Student: What surface does this nanobody cover on its target, the aldehyde-activating protein from Gammaproteobacteria?

The target sequence: MKPGGCFCGTIRYEIGDGDYTTANCHCTMCRRTSGAPYVTWLVVPKDEFRYTAGEVTVLESSDRGTRYFCNRCGTPVACVTVAHPDVVDVTLGSLDAPEAFTPTFEVYTDTRLPWAHQRD

The starting nanobody: QLQLVESGGGLVQPGGSLRLSCEASGSIFSNNVLAWYRQAPGKQRELVAWIFSDGFPYYADSVKGRFTISRDNAKNTVYLQMNSLRPEDTAIYYCAAGRWLYSDDDYHWGKGTPVTVSS

Computed backbone of the complex, before any changes:
Amino acid sequence: MKPGGCFCGTIRYEIGDGDYTTANCHCTMCRRTSGAPYVTWLVVPKDEFRYTAGEVTVLESSDRGTRYFCNRCGTPVACVTVAHPDVVDVTLGSLDAPEAFTPTFEVYTDTRLPWAHQRD
Amino acid sequence: QLQLVESGGGLVQPGGSLRLSCEASGSIFSNNVLAWYRQAPGKQRELVAWIFSDGFPYYADSVKGRFTISRDNAKNTVYLQMNSLRPEDTAIYYCAAGRWLYSDDDYHWGKGTPVTVSS
Repeated sequence: MKPGGCFCGTIRYEIGDGDYTTANCHCTMCRRTSGAPYVTWLVVPKDEFRYTAGEVTVLESSDRGTRYFCNRCGTPVACVTVAHPDVVDVTLGSLDAPEAFTPTFEVYTDTRLPWAHQRD
Repeated sequence: QLQLVESGGGLVQPGGSLRLSCEASGSIFSNNVLAWYRQAPGKQRELVAWIFSDGFPYYADSVKGRFTISRDNAKNTVYLQMNSLRPEDTAIYYCAAGRWLYSDDDYHWGKGTPVTVSS
């Protein structure tokens, strides 16, 4: 199990030991909800994800998506979409050891800031 | 213009196997997700399996261990190997393509290929 949580420690969670798909999302919603130029996400099966402390705050960011964050420190933690209800997308930056994962693709590059991209 | 063409459906006995194929044409690769959905008569369409462009697969709980999704990027084709088939797997199977991680966009859908599992 790999642990993660928000900046202030109120929210804690665990993910499994899988090699989860990791991607950078450049959509405008990810930018505005995080305040970052893009968000790096892991795609984690729901049965391999659980909260271990605290209660996340819910934002229904669109008809198709729900975002979860800590209302004490602002850390974005997770996102679920109606299209793929069997997974939860987890922010890489909220993992205790984020270096374990490397993004393998970019999404929504049509709204990517021109200076914001993954380099090899 | 994106088009998805499914093949490989048919009639099979319980415990049997089928391999579904979906060939994509057009500008599929801006859509990082290829997926199989199914719809049984009188039920809502449900996700079966999906796979990212990097080849990492995800499965619904009802098919884990029995179905395998794979993709061949050189052929623009996604496969669904269905083993240990059960009557409850009877449905029209749809290939779909779309963008992840959060999208207001609808998937692009194929026309479907029927699968019947019965004695």

Tutor: It covers a patch made mostly of strands and loops, including target Thr21, Val43, His84 and Phe105. Numbering runs sequentially along each chain, not by an antibody scheme. The structures, and each change's effect on binding, are computed rather than measured. Every variant is built on and compared with the reference, the best design so far.

Student: Does the Trp100→Asp variant lose affinity for the target?

Tutor: Yes, a large loss is predicted. In CDR3, Trp100 rests against target Val43 and hydrogen-bonds to target Asp89. With aspartate, no reliable binding arrangement emerges. Removing the ring and putting a negative charge near Asp89 may both contribute.

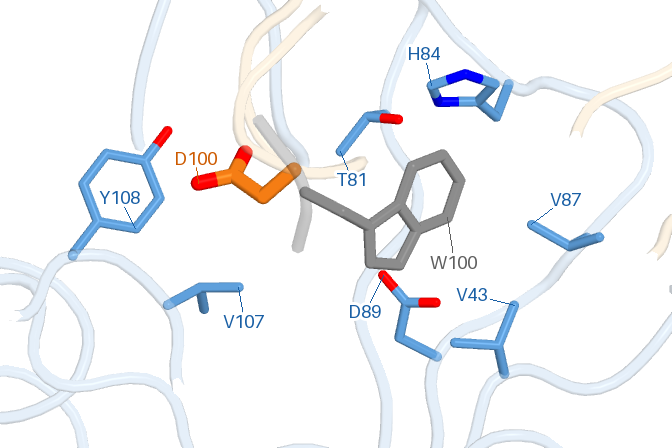
Trp100→Asp laid onto the earlier pose near target Val43 and Asp89, with the old side chain gray, the new one orange and target residues blue. Each close-up shows one of several predicted models, with close polar atoms joined by dashes; the discussion ignores those that don't recur across predictions.

Student: For binding, is Asn32→Ile an upgrade or a downgrade?

Tutor: A large predicted downgrade. Asn32, in CDR1, touches target Phe105 and Val107. Those neighbors are hydrophobic, yet the isoleucine variant cannot be placed with confidence. Perhaps its branched shape fits poorly, or the loop needs the polar amide.

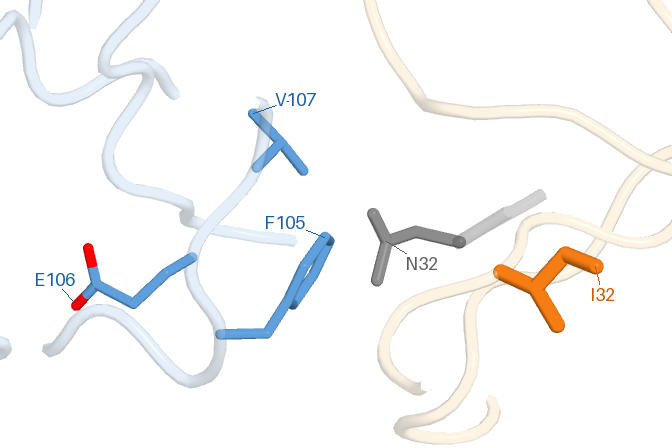
Asn32→Ile beside target Phe105, Glu106 and Val107.

Student: How does Tyr58→Thr compare with the reference in affinity?

Tutor: It is predicted to fall far short. Tyr58, in CDR2, hydrogen-bonds to the target backbone at Thr21 and Val43 and lies against both, as well as Pro45 and Val87. Threonine leaves the binding arrangement uncertain, probably because it is too short to span that site.

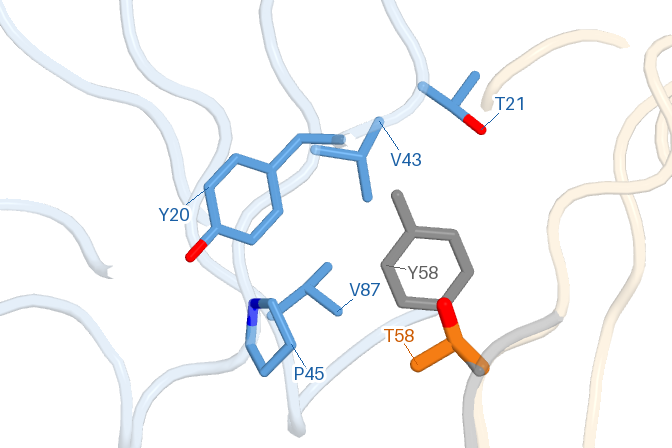
Tyr58→Thr with target Thr21, Val43, Pro45 and Val87.

Student: Would Phe52→Tyr be expected to raise or lower binding?

Tutor: Raise it, most likely, so this becomes the reference. Either ring at this CDR2 position contacts target Thr21, Val43 and Phe105, and the added hydroxyl shows no hydrogen bond to the target. Elsewhere, binder Phe56 reaches Thr21, binder Asp54 stops pressing on target Thr104, and binder Asp61 no longer sits close to the like-charged target Asp47. The benefit may be indirect.

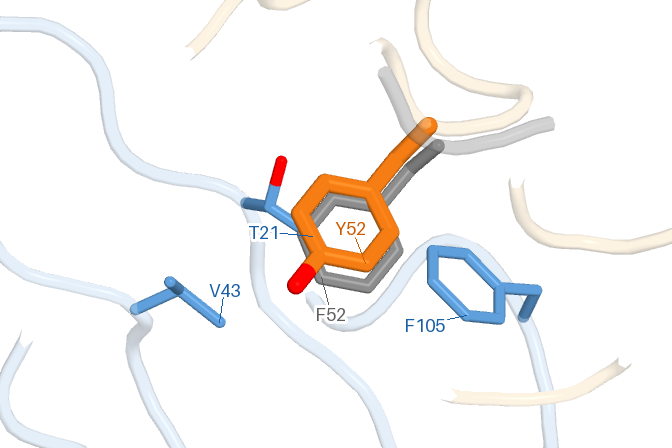
Phe52→Tyr among target Thr21, Val43 and Phe105.

Student: Would Tyr58→Asn hurt how this binder sticks?

Tutor: Yes, it is predicted to hurt badly, leaving no convincing complex. Asparagine can form hydrogen bonds, but presumably lacks both tyrosine's reach to the target backbone and its broad face against target Pro45 and Val87.

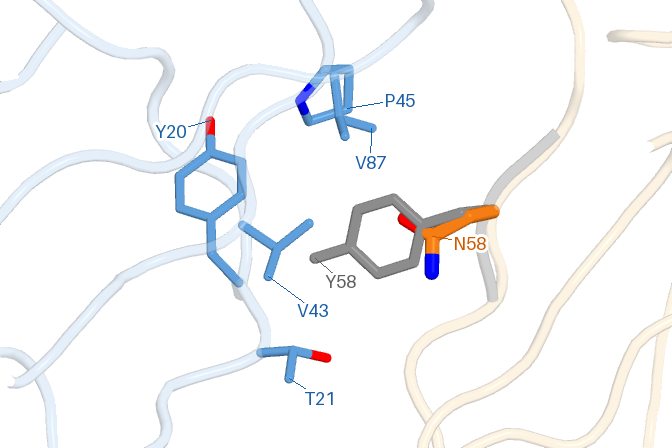
Tyr58→Asn laid onto the earlier pose, near target Thr21, Val43, Pro45 and Val87.

Student: Verdict on Phe56→Leu?

Tutor: Beneficial in the prediction, and carried forward. Leucine keeps this CDR2 position against target Asp19 and Tyr20 while giving up Thr21, and binder Tyr102 gains contact with target Tyr108. A smaller hydrophobic side chain seems sufficient here.

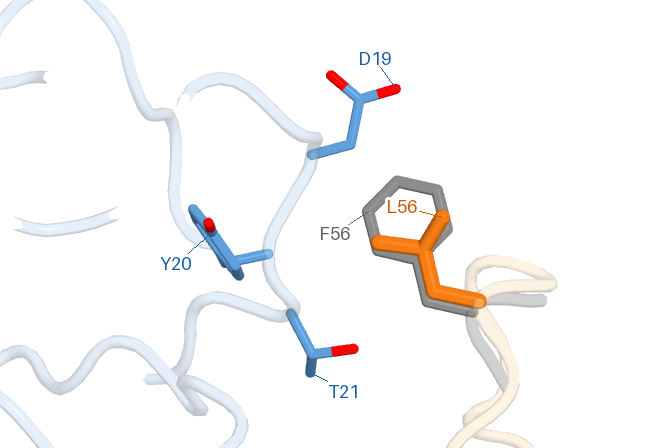
Phe56→Leu beside target Asp19, Tyr20 and Thr21.

Student: Does the Tyr58→Phe variant lose affinity?

Tutor: Yes, computed affinity drops sharply. The ring still meets target Thr21, Val43, Pro45 and Val87, but the backbone hydrogen bonds disappear. Binder Asp61 and Tyr102 also lose contacts. Since only the hydroxyl is removed, its bonds look central to this interface.

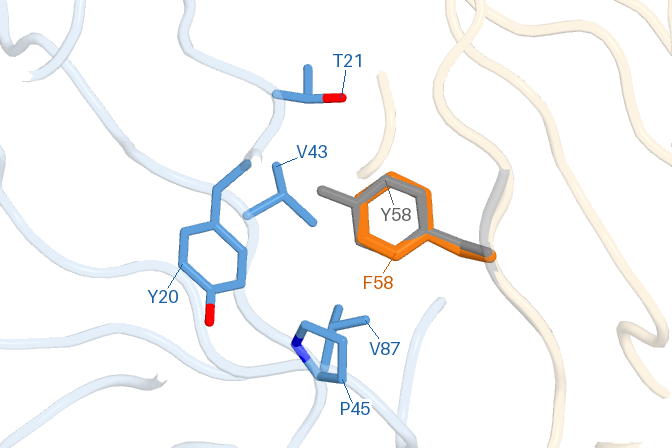
Tyr58→Phe with target Thr21, Val43, Pro45 and Val87.

Student: Is Tyr52→Phe + Tyr102→His an upgrade or a downgrade?

Tutor: Neither; it is a predicted sideways move, so the reference keeps both tyrosines. Position 52 retains its partners. In CDR3, His102 still touches target Thr81, but trades target Tyr108 for Trp41 and Cys79, and a hydrogen bond to Ser62 for one to Asp89. Binder Tyr37 and Trp50 also gain hydrogen bonds. These gains might offset the return to phenylalanine, but the two effects cannot be separated.

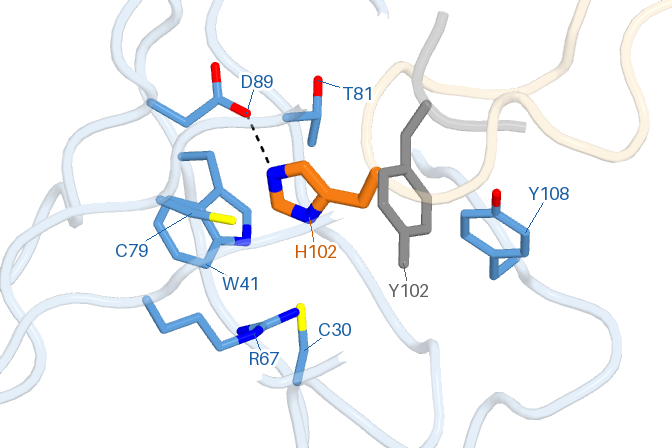
Tyr102→His near target Trp41, Cys79, Thr81 and Asp89.

Student: I would like to know how Asp54→Val compares with the reference.

Tutor: It falls far short in modelled affinity. Asp54, in CDR2, touches and hydrogen-bonds to target Thr21. Valine's side chain cannot make that bond, which may be why no dependable pose appears.

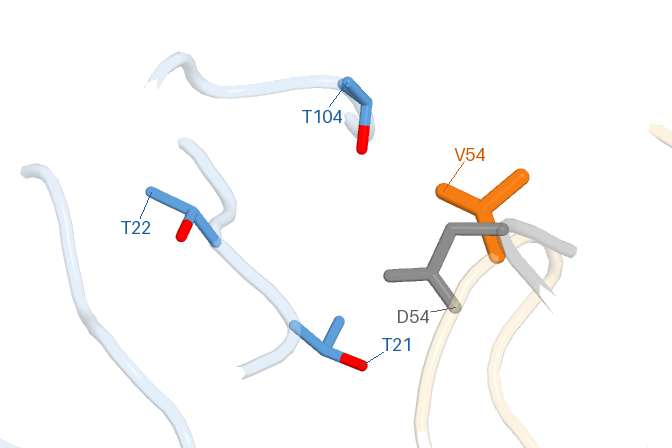
Asp54→Val near target Thr21, Thr22 and Thr104.

Student: Would Trp100→Ile raise or lower binding?

Tutor: It is expected to lower it greatly. In this reference, tryptophan spans target Ala23, Val43, Phe105 and Val107; isoleucine keeps only Val43 and Phe105. The binder shifts, and despite some new contacts, its Tyr58 loses the hydrogen bond to Val43. That disturbance may account for part of the cost.

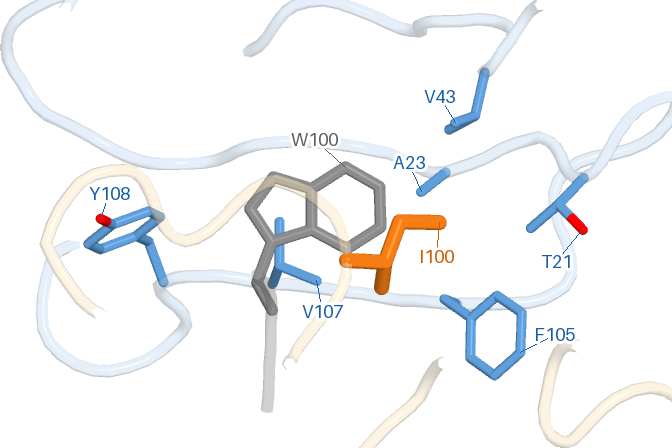
Trp100→Ile among target Ala23, Val43, Phe105 and Val107.

Student: Would Asp54→Leu hurt binding?

Tutor: Yes, it is predicted to hurt severely, with no trustworthy placement on the target. Leucine resembles aspartate in shape but cannot replace its hydrogen bond to target Thr21. Together with valine, it suggests that polarity matters here.

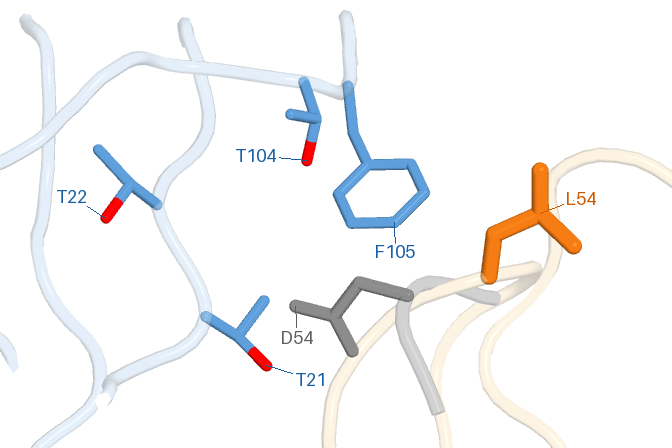
Asp54→Leu near target Thr21, Thr104 and Phe105.

Student: Verdict on Phe29→Ser + Asn31→Ile?

Tutor: Predicted to be beneficial, and both join the reference. Neither CDR1 position touches the target consistently, before or after, though binder Leu101 gains a backbone hydrogen bond to target His84. An effect on loop shape is possible, but neither change can take the credit alone.

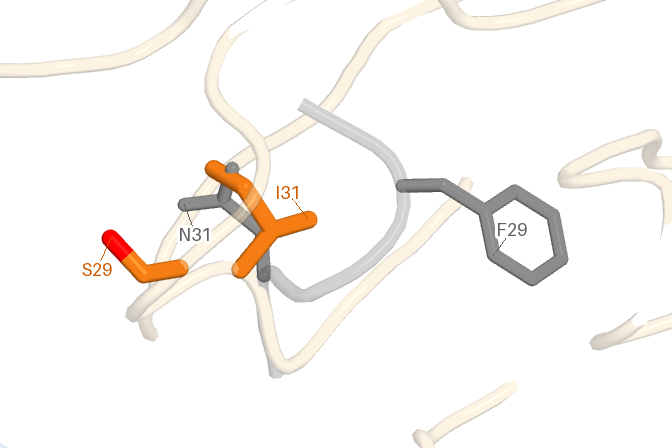
Phe29→Ser + Asn31→Ile, with the old binder laid onto the new pose.

Student: On this reference, does Tyr58→Phe lose affinity?

Tutor: Yes, the predicted loss is again large. The hydrogen bonds to the backbone of target Thr21 and Val43 vanish, and this time the ring leaves Thr21 too. Binder Leu101 loses its new bond. A salt bridge forms between binder Asp104 and target Arg64, apparently without compensating.

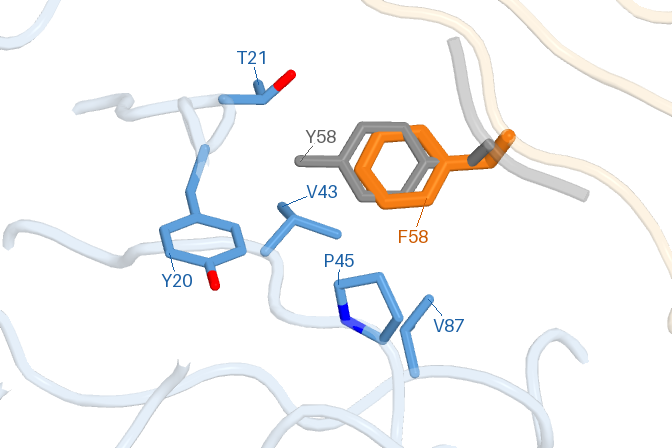
Tyr58→Phe beside target Thr21, Val43, Pro45 and Val87.

Student: Is Tyr102→Ser an upgrade or a downgrade?

Tutor: A downgrade, by the prediction. Tyrosine leans on target Thr81, whereas serine only grazes it and neighbors such as Cys27 and Tyr108. The binder moves, and its Tyr58 loses its hydrogen bonds to the target backbone. A ring at 102 may help keep the binder seated.

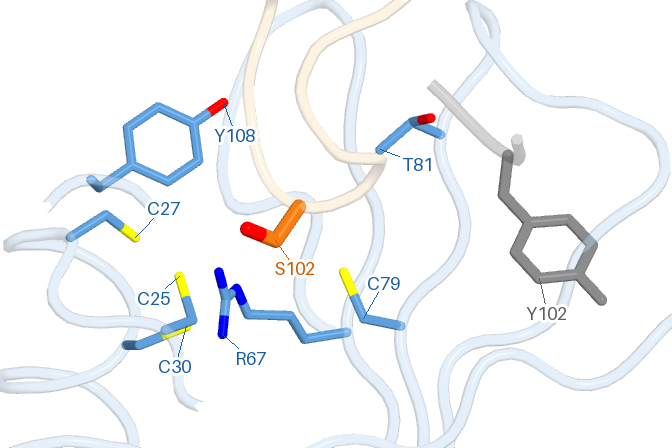
Tyr102→Ser near target Cys27, Thr81 and Tyr108, with the old binder laid onto the new pose.

Student: How does Tyr58→Thr compare with the current reference?

Tutor: Its expected affinity is far lower. Threonine just brushes target Val87, with neither the hydrogen bonds nor the broad contact of tyrosine. Binder Trp100 picks up target Thr21, but that seems a poor substitute.

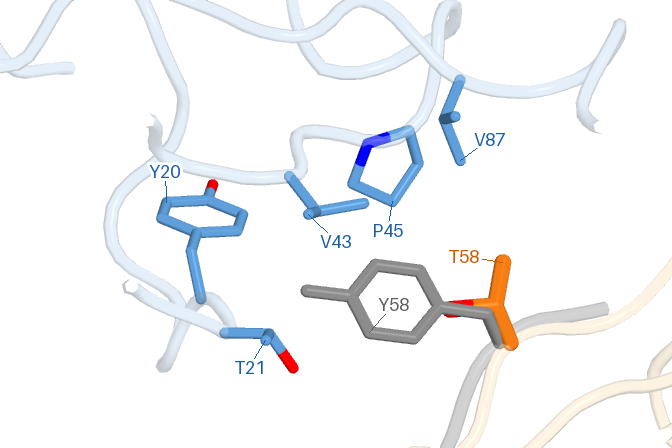
Tyr58→Thr near target Thr21, Val43 and Val87.

Student: Would Trp100→Val raise or lower binding?

Tutor: Neither; predicted binding is about the same, and the reference keeps tryptophan. Valine retains target Tyr108 but gives up Ala23, Val43, Phe105 and Val107. The contacts do not explain this tolerance. Isoleucine's poor result comes from a different reference, so the two are not strictly comparable.

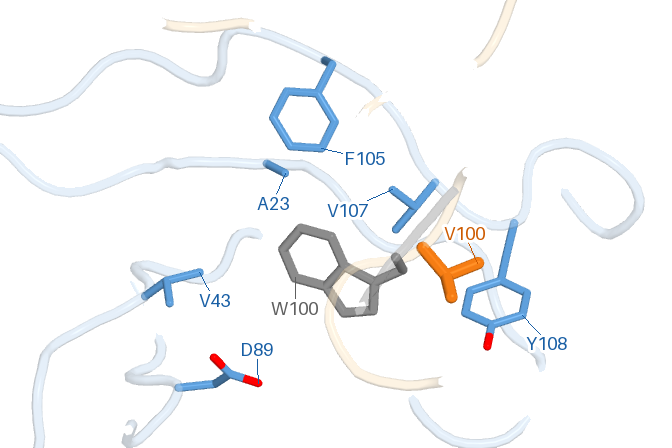
Trp100→Val with target Ala23, Val43, Phe105, Val107 and Tyr108.

Student: Would Tyr107→Leu hurt how the binder sticks?

Tutor: No, it is predicted to help, and it is kept. Neither side chain at this CDR3 position makes lasting contact with the target here. Binder Asp61 gains a backbone hydrogen bond to target Asp86, while binder Leu101 loses its bond to target His84. That exchange offers no clear explanation.

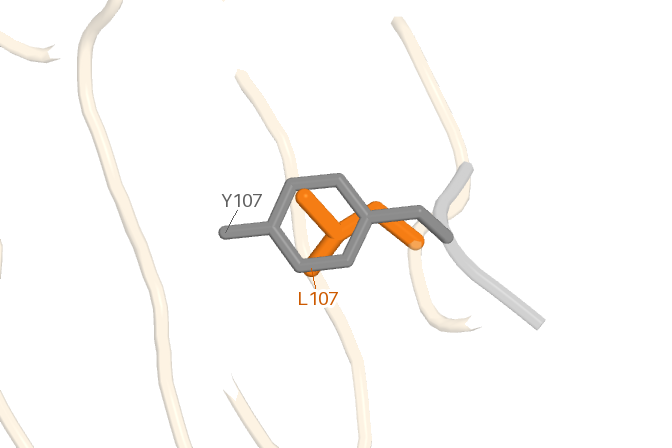
Tyr107→Leu in the binder.

Student: Which design ranks best overall?

Tutor: The one carrying Phe29→Ser + Asn31→Ile + Phe52→Tyr + Phe56→Leu + Tyr107→Leu. It is predicted to bind far better than the start, and its interface is modelled with confidence.

Its sequence: QLQLVESGGGLVQPGGSLRLSCEASGSISSINVLAWYRQAPGKQRELVAWIYSDGLPYYADSVKGRFTISRDNAKNTVYLQMNSLRPEDTAIYYCAAGRWLYSDDDLHWGKGTPVTVSS

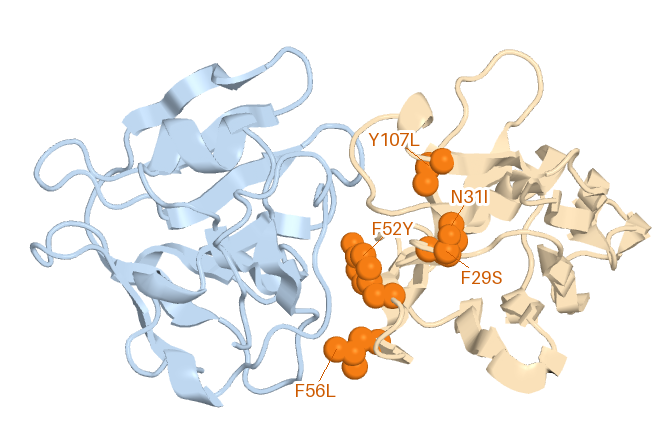
The whole final complex, with the target pale blue, the binder pale orange and side chains that differ from the start as orange spheres.

Student: What does this target want from a binder?

Tutor: The predictions favor an interface anchored by CDR2. The clearest preference is tyrosine at binder position 58, with its ring against target Pro45 and Val87 and its hydroxyl reaching the backbone of Thr21 and Val43. Around it, they favor a polar Asp54 bonded to target Thr21, Tyr52 against target Val43 and Phe105, and leucine over phenylalanine at 56.

In the other loops, they favor asparagine over isoleucine at 32 and a ring at 102, where histidine is tolerated in a paired change. Binder Trp100 covers a broad hydrophobic patch, although valine's result suggests that its bulk is not always required. Positions without steady target contact also count, with Leu107 and the pairing of Ser29 with Ile31 preferred.

The predictions argue against shortening Tyr58 or removing its hydroxyl, putting valine or leucine at 54, using aspartate or isoleucine at 100, and shrinking 102 to serine.